# Fitting a minibinder to a VOC family protein

Our target was a VOC family protein from Halobacteriales, with this sequence: MEHTAEIGVSTISHCTLIVGDQEESLQFYTEKLGFEKIEDIPMGDDRWLTVAPSGEAQPRLILRSPDWFGGVDEQRYSGLIGHNPMLGLKVEDCRKAYDELTARGVNFSSEPEETSNGVEAVLEDNEQNQLLLFEEVTKK

We began from this 66-residue minibinder: SIEEMKEEIERLKKEIIALEKRIEELKNDPDGKYKPFTRYMGIEMLKNQVRKKKDRIKELEELIAQ

Structure prediction before any mutation:
């Protein structure tokens, strides 16, 4: 058997959310979802801003202004504000998280429902991006 | 006015110099402050700002030449 070299990717370290208002999104993800602010670094006129559930968690979510790109790409990415592809948020107890998040004023477009693979619900962030909140079956 | 445009050009030139210095500082990262992805993207963000400011200078120079 011939051995091939392994590329060795261990993780996806970052994921991008295109946002219209970095500070408003920072407040939502930290104050409502309980994420931590990981990096907040001025880069000239731009703000490099990342959040994650914990300092060790990956991927880190980049809260990214489309201004970063410029030109045609800036126009293209501005169209993603409020229309970002869905992210999944894994929790230990989806119904409990739902109760707490609704108490914090988070809007859900889909209440918790049981599936063959666990419990899932759909929430909306501050810019109406939809996020899947889900709990996996933990039994063997 | 033409004077206002010339003043903006000079301001943009100073801003570009500062941005290019910041780019070199990130490239060298002598204190090892930044993780690789953050450093790479920070440099790209600064380069895009330089490009935008150079484009604006060119636009202003063309307006002044009219």
């Amino acid at each position: 058997m011939e051995h091939t070299a392994e590329i060795g990717v261990s993780t996806i370290s970052h994921c991008t959310l295109i946002v219209g208002d970095q500070e408003e999104s920072l407040q939502f993800y930290t104050e409502k979802l309980g994420f931590e602010k990981i990096e907040d670094i001025p880069m000239g006129d731009d703000r490099w801003l990342t959040v994650a559930p914990s300092g060790e968690a990956q991927p880190r979510l980049i809260l990214r202004s489309p201004d970063w790109f410029g030109g045609v790409d800036e126009q293209r990415y501005s169209g993603l504000i409020g229309h970002n592809p869905m992210l999944g948020l894994k929790v230990e107890d989806c119904r409990k998280a739902y109760d707490e998040l609704t108490a914090r004023g988070v809007n859900f477009s889909s209440e918790p429902e049981e599936t063959s693979n666990g419990v899932e619900a759909v929430l909306e962030d501050n810019e109406q991006n939809q996020l899947l909140l889900f709990e996996e079956v933990t039994k063997k | 006015s033409i004077e206002e445009m010339k003043e903006e050009i000079e301001r943009l030139k100073k801003e570009i110099i500062a941005l290019e210095k910041r780019i070199e500082e990130l490239k060298n990262d002598p204190d090892g402050k930044y993780k690789p992805f953050t450093r790479y993207m920070g440099i790209e963000m600064l380069k895009n700002q330089v490009r935008k400011k150079k484009d604006r200078i060119k636009e202003l120079e063309e307006l002044i030449a009219q």

The site lay across the target's strands and neighboring loops, mixing hydrophobic side chains such as M43, W48 and W68 with charged ones such as E39, D45, D46 and R60. The binder met it mainly with its second helix. Every structure and outcome here was a computational prediction, with nothing measured in an experiment. A script chose the mutations, always applying them to the best design so far.

## The second helix and the acidic patch

The first candidate was Q49Y. The binder's Q49 had packed against target G44 and D45, and hydrogen-bonded to D46 and the backbone of M43 and D45. In the Q49Y variant, the predicted bond with the target was weaker than in the starting design. No reliable pose emerged, so we can only infer that a bulky ring was a poor substitute for the amide.

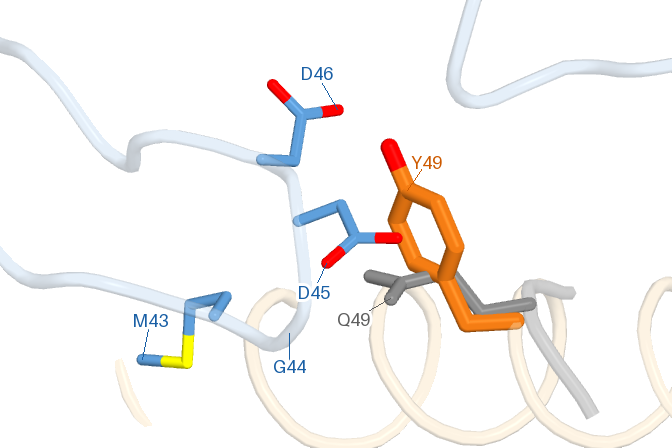
Q49Y beside target M43, G44, D45 and D46, with the old side chain gray, the new one orange and target residues blue. Only one of the repeated predictions is pictured each time, with dashes for its possible hydrogen bonds; the text counts only contacts that most of the models share.

Next came M45R+L46E. Both original side chains had rested on target M43, and the methionine also reached D46, W48 and W68. Binding-wise, this variant was predicted to be severely impaired. Again the pose was uncertain. Putting charges into hydrophobic contacts was probably costly, though neither mutation could be blamed alone.

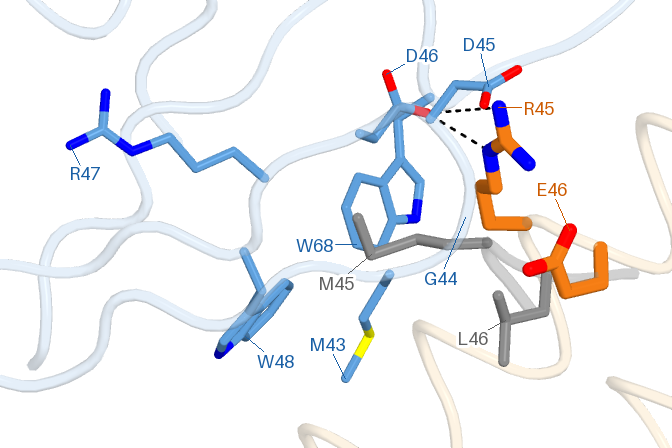
M45R+L46E with target residues M43 through W48, and W68.

## Around the target's G44 and D45

L19H changed a leucine on the first helix that only grazed target G44. Here was the computed call: binding was up, and the mutation was kept. The histidine packed against G44, while binder R22 gained a hydrogen bond to the target's P42 backbone and binder M45 reached target R64. The closer fit apparently outweighed bringing binder E15 near the like-charged target D45.

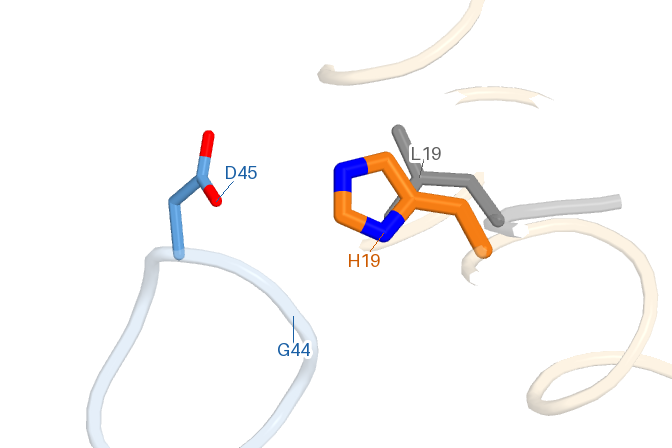
L19H with target G44 and D45.

Now consider Q49E, which changed the glutamine bonded to the target's M43, D45 and D46. The modelled bond with the target was weaker than in the best design so far. The glutamate packed against D45 and D46 without those hydrogen bonds, and binder R22 lost its own. The shape was nearly the same, but glutamate cannot donate hydrogen bonds, and the aspartates probably repelled it.

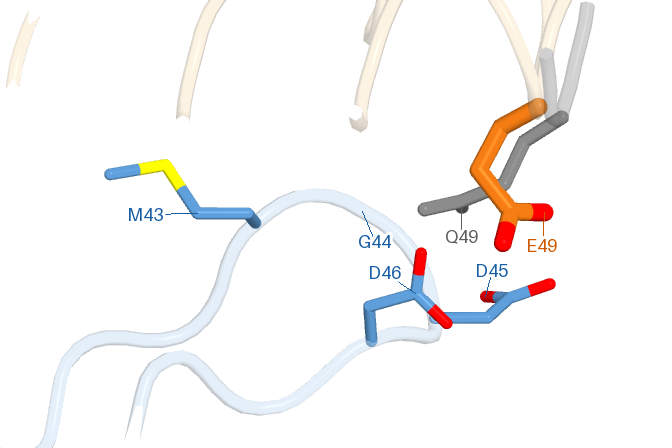
Q49E with target M43, G44, D45 and D46.

K53R replaced a lysine that formed a salt bridge with target D45. Binding-wise, the prediction was an impaired variant. Arginine kept the bridge, but binder H19 came off target G44 and binder M45 off target R64. Perhaps accommodating the broader charged group shifted the binder.

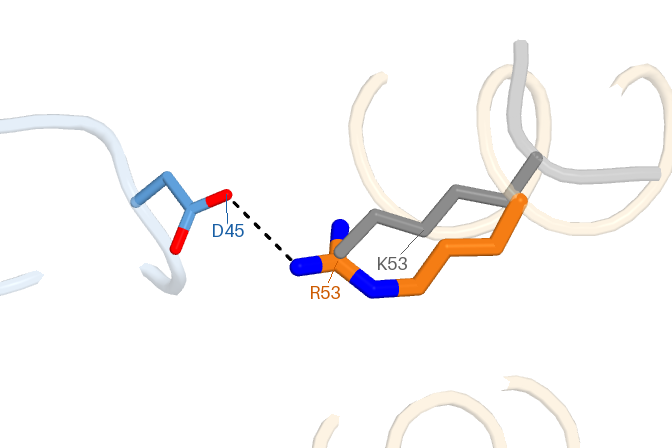
K53R with target D45.

## The rim of the interface

N48H altered a binder asparagine that just brushed target W68. The call for N48H was that predicted binding went up, and it joined L19H. The histidine packed on target F69, as did binder M41 and E44, and binder T38 gained a hydrogen bond to target W48. Gathering around the phenylalanine seemed to repay the losses: binder M45 left target W48 and R64, and binder K52 released the target's D67 backbone.

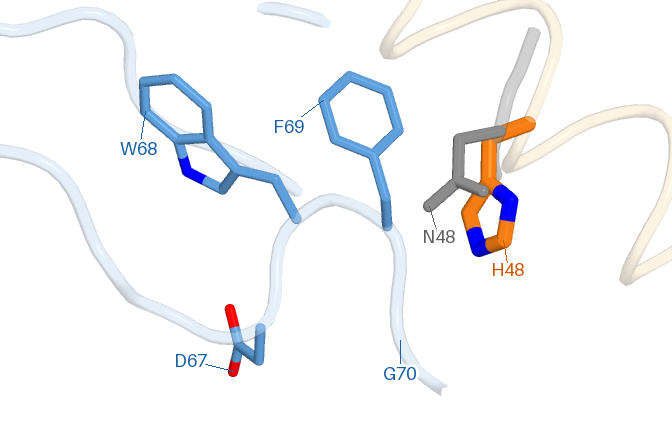
N48H with target D67, W68, F69 and G70.

In the binder's loop, Y34G removed a tyrosine that lay against target I41. This variant was expected to hold the target more weakly than the best design so far. Glycine made no lasting contact, binder L26 lost target M43, and binder M41 lost target W68 and F69. The ring may have braced the loop, which glycine would leave more flexible.

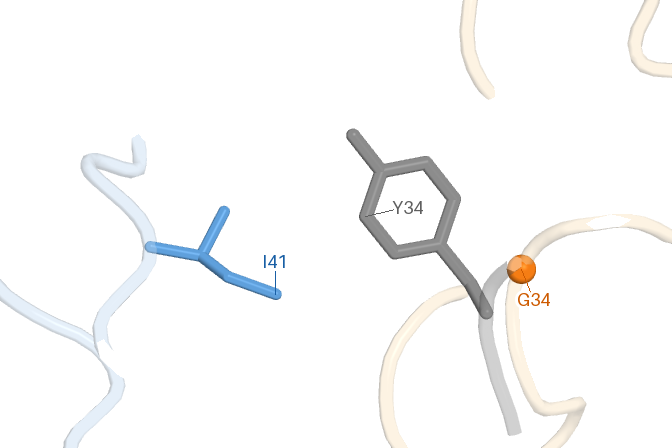
Y34G with target I41.

R22L changed an arginine that by then only skimmed target I41, P42 and M43. In terms of predicted binding, the variant was essentially unchanged, and the arginine stayed. Leucine made similarly faint contact with target P42, M43 and G44, suggesting that a positive charge was dispensable here.

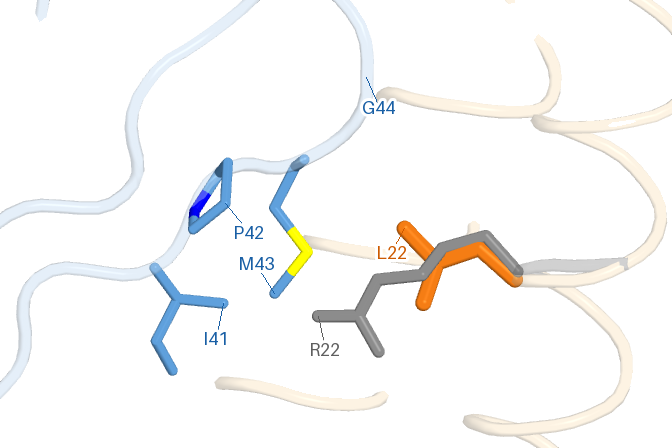
R22L with target I41, P42, M43 and G44.

## The strands and the hydrophobic center

Then came K35H+F37Y. The lysine had sat near the target's likewise positive R60, and the phenylalanine on target H14, W48 and I62. Here was the predicted call: binding was up, and both mutations were carried forward. Histidine packed against H14 and R60, while tyrosine kept the phenylalanine's partners, although binder M41 lost target W68. Relief of charge repulsion was a plausible reason, but neither mutation was tried alone.

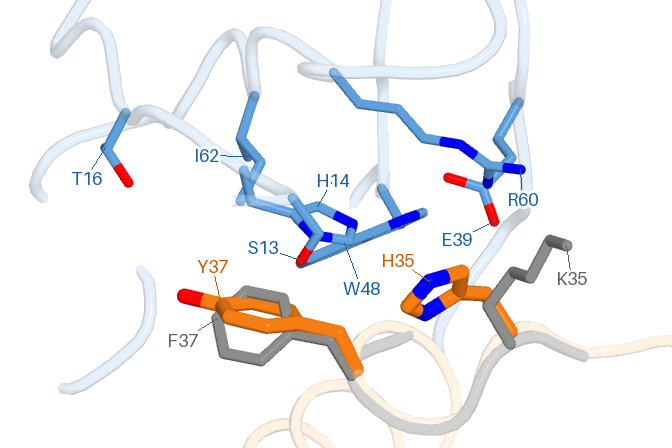
K35H+F37Y with target residues including H14, W48, R60 and I62.

H19S+M41W replaced the histidine on target G44 and a methionine on target W48 and F69. The computed bond with the target was far weaker than in the best design so far. Serine found no steady partner. Tryptophan touched the same residues as the methionine, but binder E44 and M45 lost target F69. Lost packing at one position, crowding at the other, or both could have been responsible.

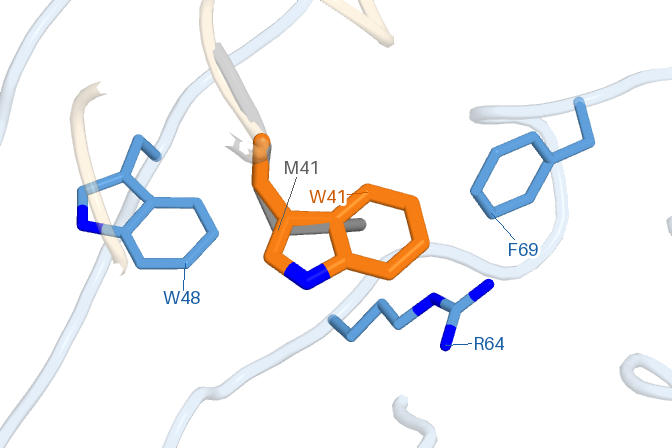
M41W with target W48, R64 and F69.

What about M45Y? That binder methionine now lay among target M43, D46, W68 and F69. Binding-wise, the modelled variant was badly impaired. Tyrosine packed on target W48, R64 and W68 and even hydrogen-bonded to R64, yet it gave up M43, D46 and F69. Binder M41 and E44 lost F69 too. A rigid ring probably could not follow the methionine's path.

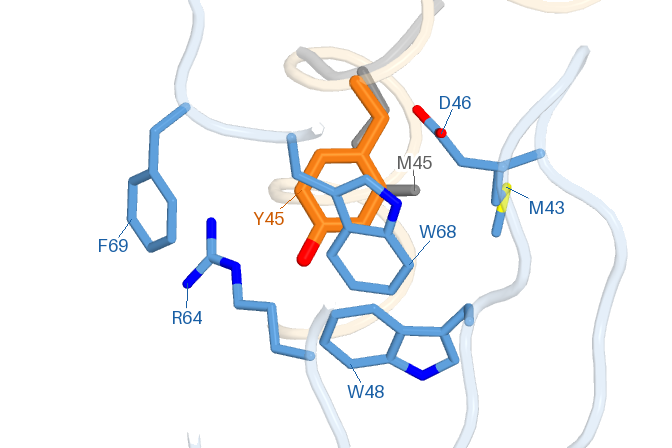
M45Y with target M43, D46, W48, R64, W68 and F69.

M45K+Q49H changed that same methionine along with the glutamine bonded to target M43, D45 and D46. The call this time was that predicted binding fell sharply. Lysine formed a salt bridge with target D46 and bonded to the W68 backbone, while histidine kept hydrogen bonds to M43 and D46. However, packing on target M43, G44 and F69 thinned out. The pair's polar contacts apparently could not compensate.

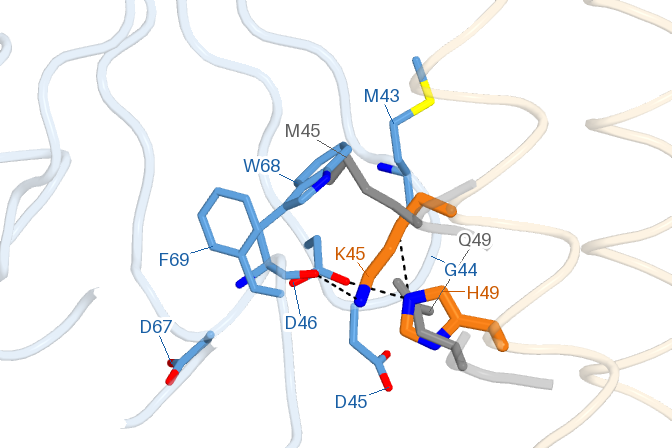
M45K+Q49H with target M43 through D46 and D67 through F69.

T38D replaced a threonine that both packed against and hydrogen-bonded to target E39 and W48. The predicted hold on the target was much weaker than in the best design so far. Aspartate stayed against W48 and gained a salt bridge with target R60 and a hydrogen bond to H14, but it sat close to the negative E39. That repulsion, and the departure of binder M41, E44 and M45 from target F69, likely outweighed the gains.

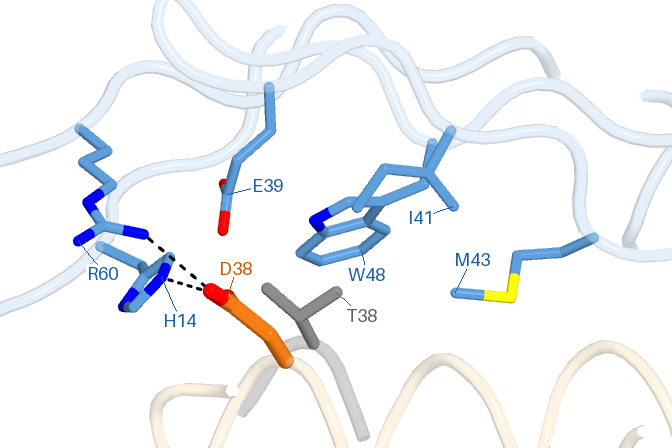
T38D with target H14, E39, I41, M43, W48 and R60.

## Near the target's M43

R22D returned to the arginine lightly touching target I41, P42 and M43. As for binding, the variant was computed to be impaired. Aspartate made no stable contact, and binder E44 lost target F69. Since leucine had been tolerated, the trouble may have been adding negative charge near an acidic surface.

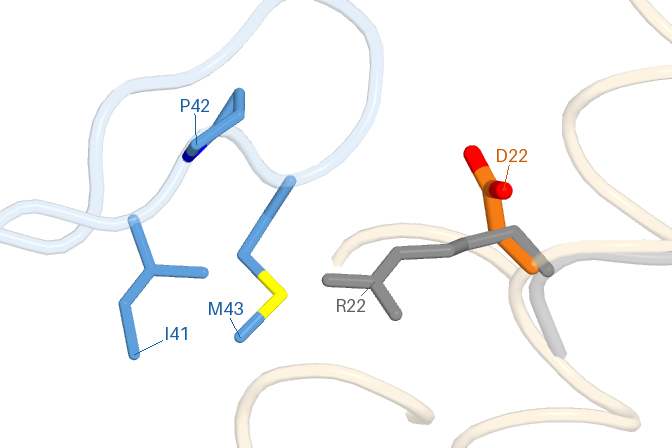
R22D with target I41, P42 and M43.

M45I put another hydrophobic side chain where methionine touched target M43, D46, W68 and F69. Here was the modelled call: binding was down. Isoleucine packed on target D46, W48 and W68 but missed M43 and F69, and binder M41, E44 and H48 also left F69. Together with the other replacements, this suggested a need for a long, unbranched, uncharged chain.

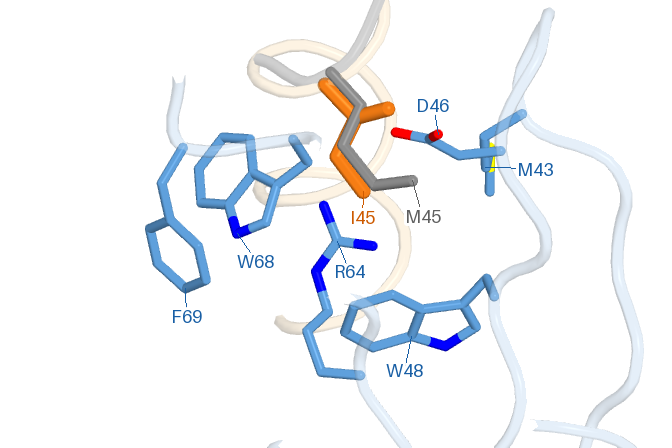
M45I with target M43, D46, W48, R64, W68 and F69.

## Along the target's loops

H48R exchanged the binder histidine resting on target F69. The expected bond with the target was weaker than in the best design so far. Arginine packed on target W68 and F69 and hydrogen-bonded to the W68 backbone, but binder M41, E44 and M45 all lost F69. What the neighbors gave up seemed to matter more than what arginine gained.

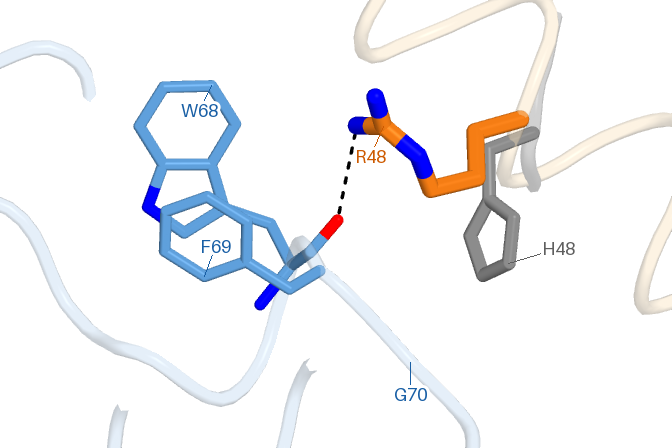
H48R with target W68, F69 and G70.

H48N swapped that same histidine on target F69 for the original asparagine. Binding-wise, the reversal was predicted to impair the design. Asparagine packed on target W68, and binder K52 regained the target's D67 backbone, but the cluster around F69 dissolved. This supported the idea that histidine helped hold that cluster together.

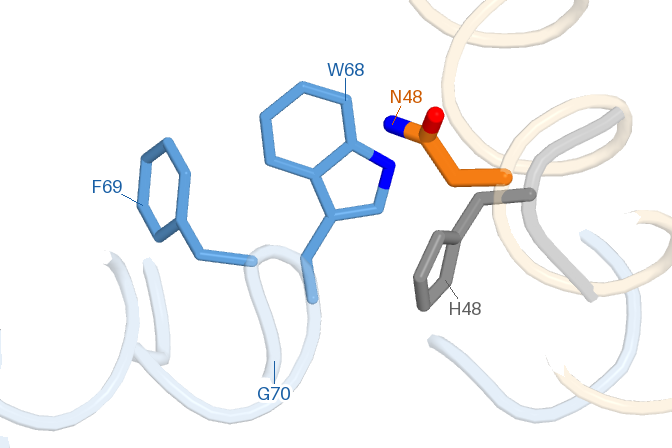
H48N with target W68, F69 and G70.

E44Y put an aromatic ring where a binder glutamate lay against target F69. The computed call was that binding dropped steeply. The variant had no trustworthy pose, so contacts could not explain the loss.

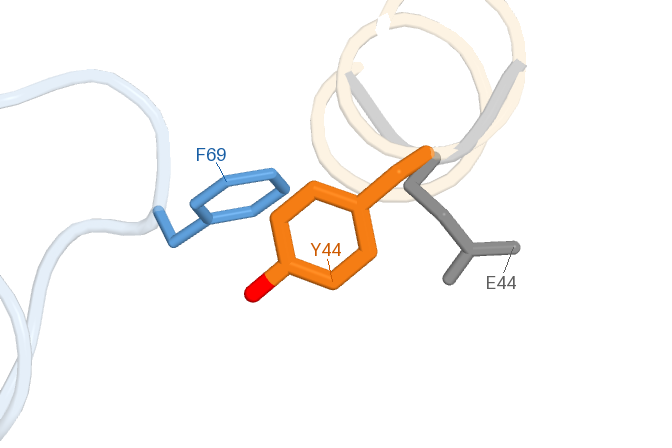
E44Y laid onto the earlier design's pose, with target F69.

H19I replaced the binder histidine packed against target G44. In this variant, the predicted bond with the target was far weaker than in the best design so far. Isoleucine made no persistent contact. As leucine and serine had also made little or none, a flat ring may have suited the exposed glycine backbone, though that hardly explained the size of the drop.

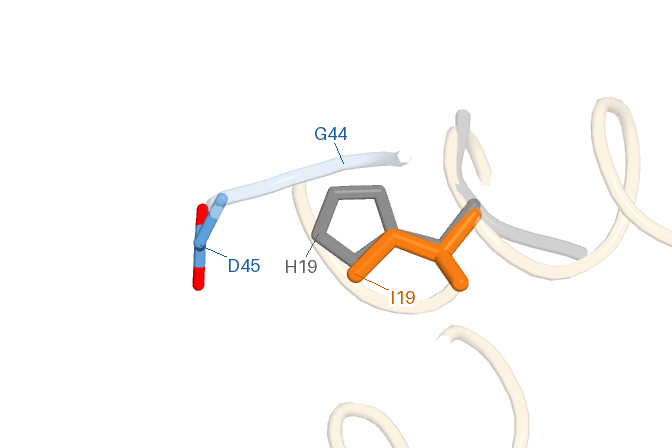
H19I with target G44 and D45.

## The whole interface

The best design overall carried L19H+K35H+F37Y+N48H. It had a confidently modelled interface and was predicted to bind far better than the starting design.

Its sequence was: SIEEMKEEIERLKKEIIAHEKRIEELKNDPDGKYHPYTRYMGIEMLKHQVRKKKDRIKELEELIAQ

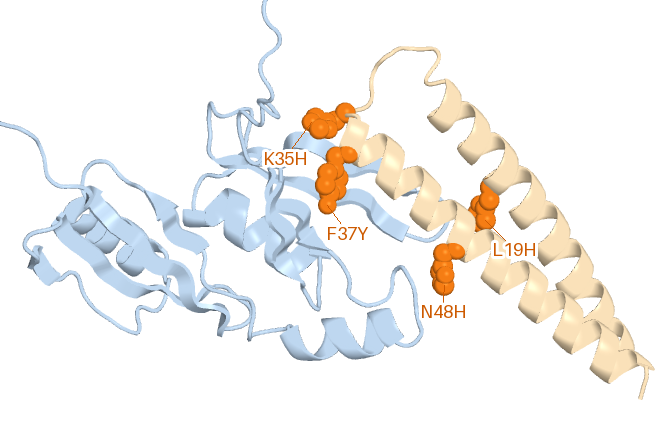
The whole final complex, with the target pale blue, the binder pale orange and side chains that differ from the start as orange spheres.

So what did this target want? On the binder's second helix, the predictions favored a small, neutral hydrogen-bonding threonine at 38, a flexible methionine at 45, and a glutamine at 49 able to donate hydrogen bonds to the acidic patch. At 53, lysine was preferred to arginine. The predictions also favored histidine rings at 19, against target G44, and at 48, where binder M41, E44 and M45 joined in around target F69. Toward the target's strands, they favored the binder's aromatic Y34 and, as a pair, H35 and Y37.

They argued against acidic side chains at binder positions 22, 38 and 49, tyrosine at 44, 45 or 49, branched isoleucine at 19 or 45, and glycine at 34. They also repeatedly disfavored gaining a salt bridge or hydrogen bond at the expense of the shared packing around the target's F69.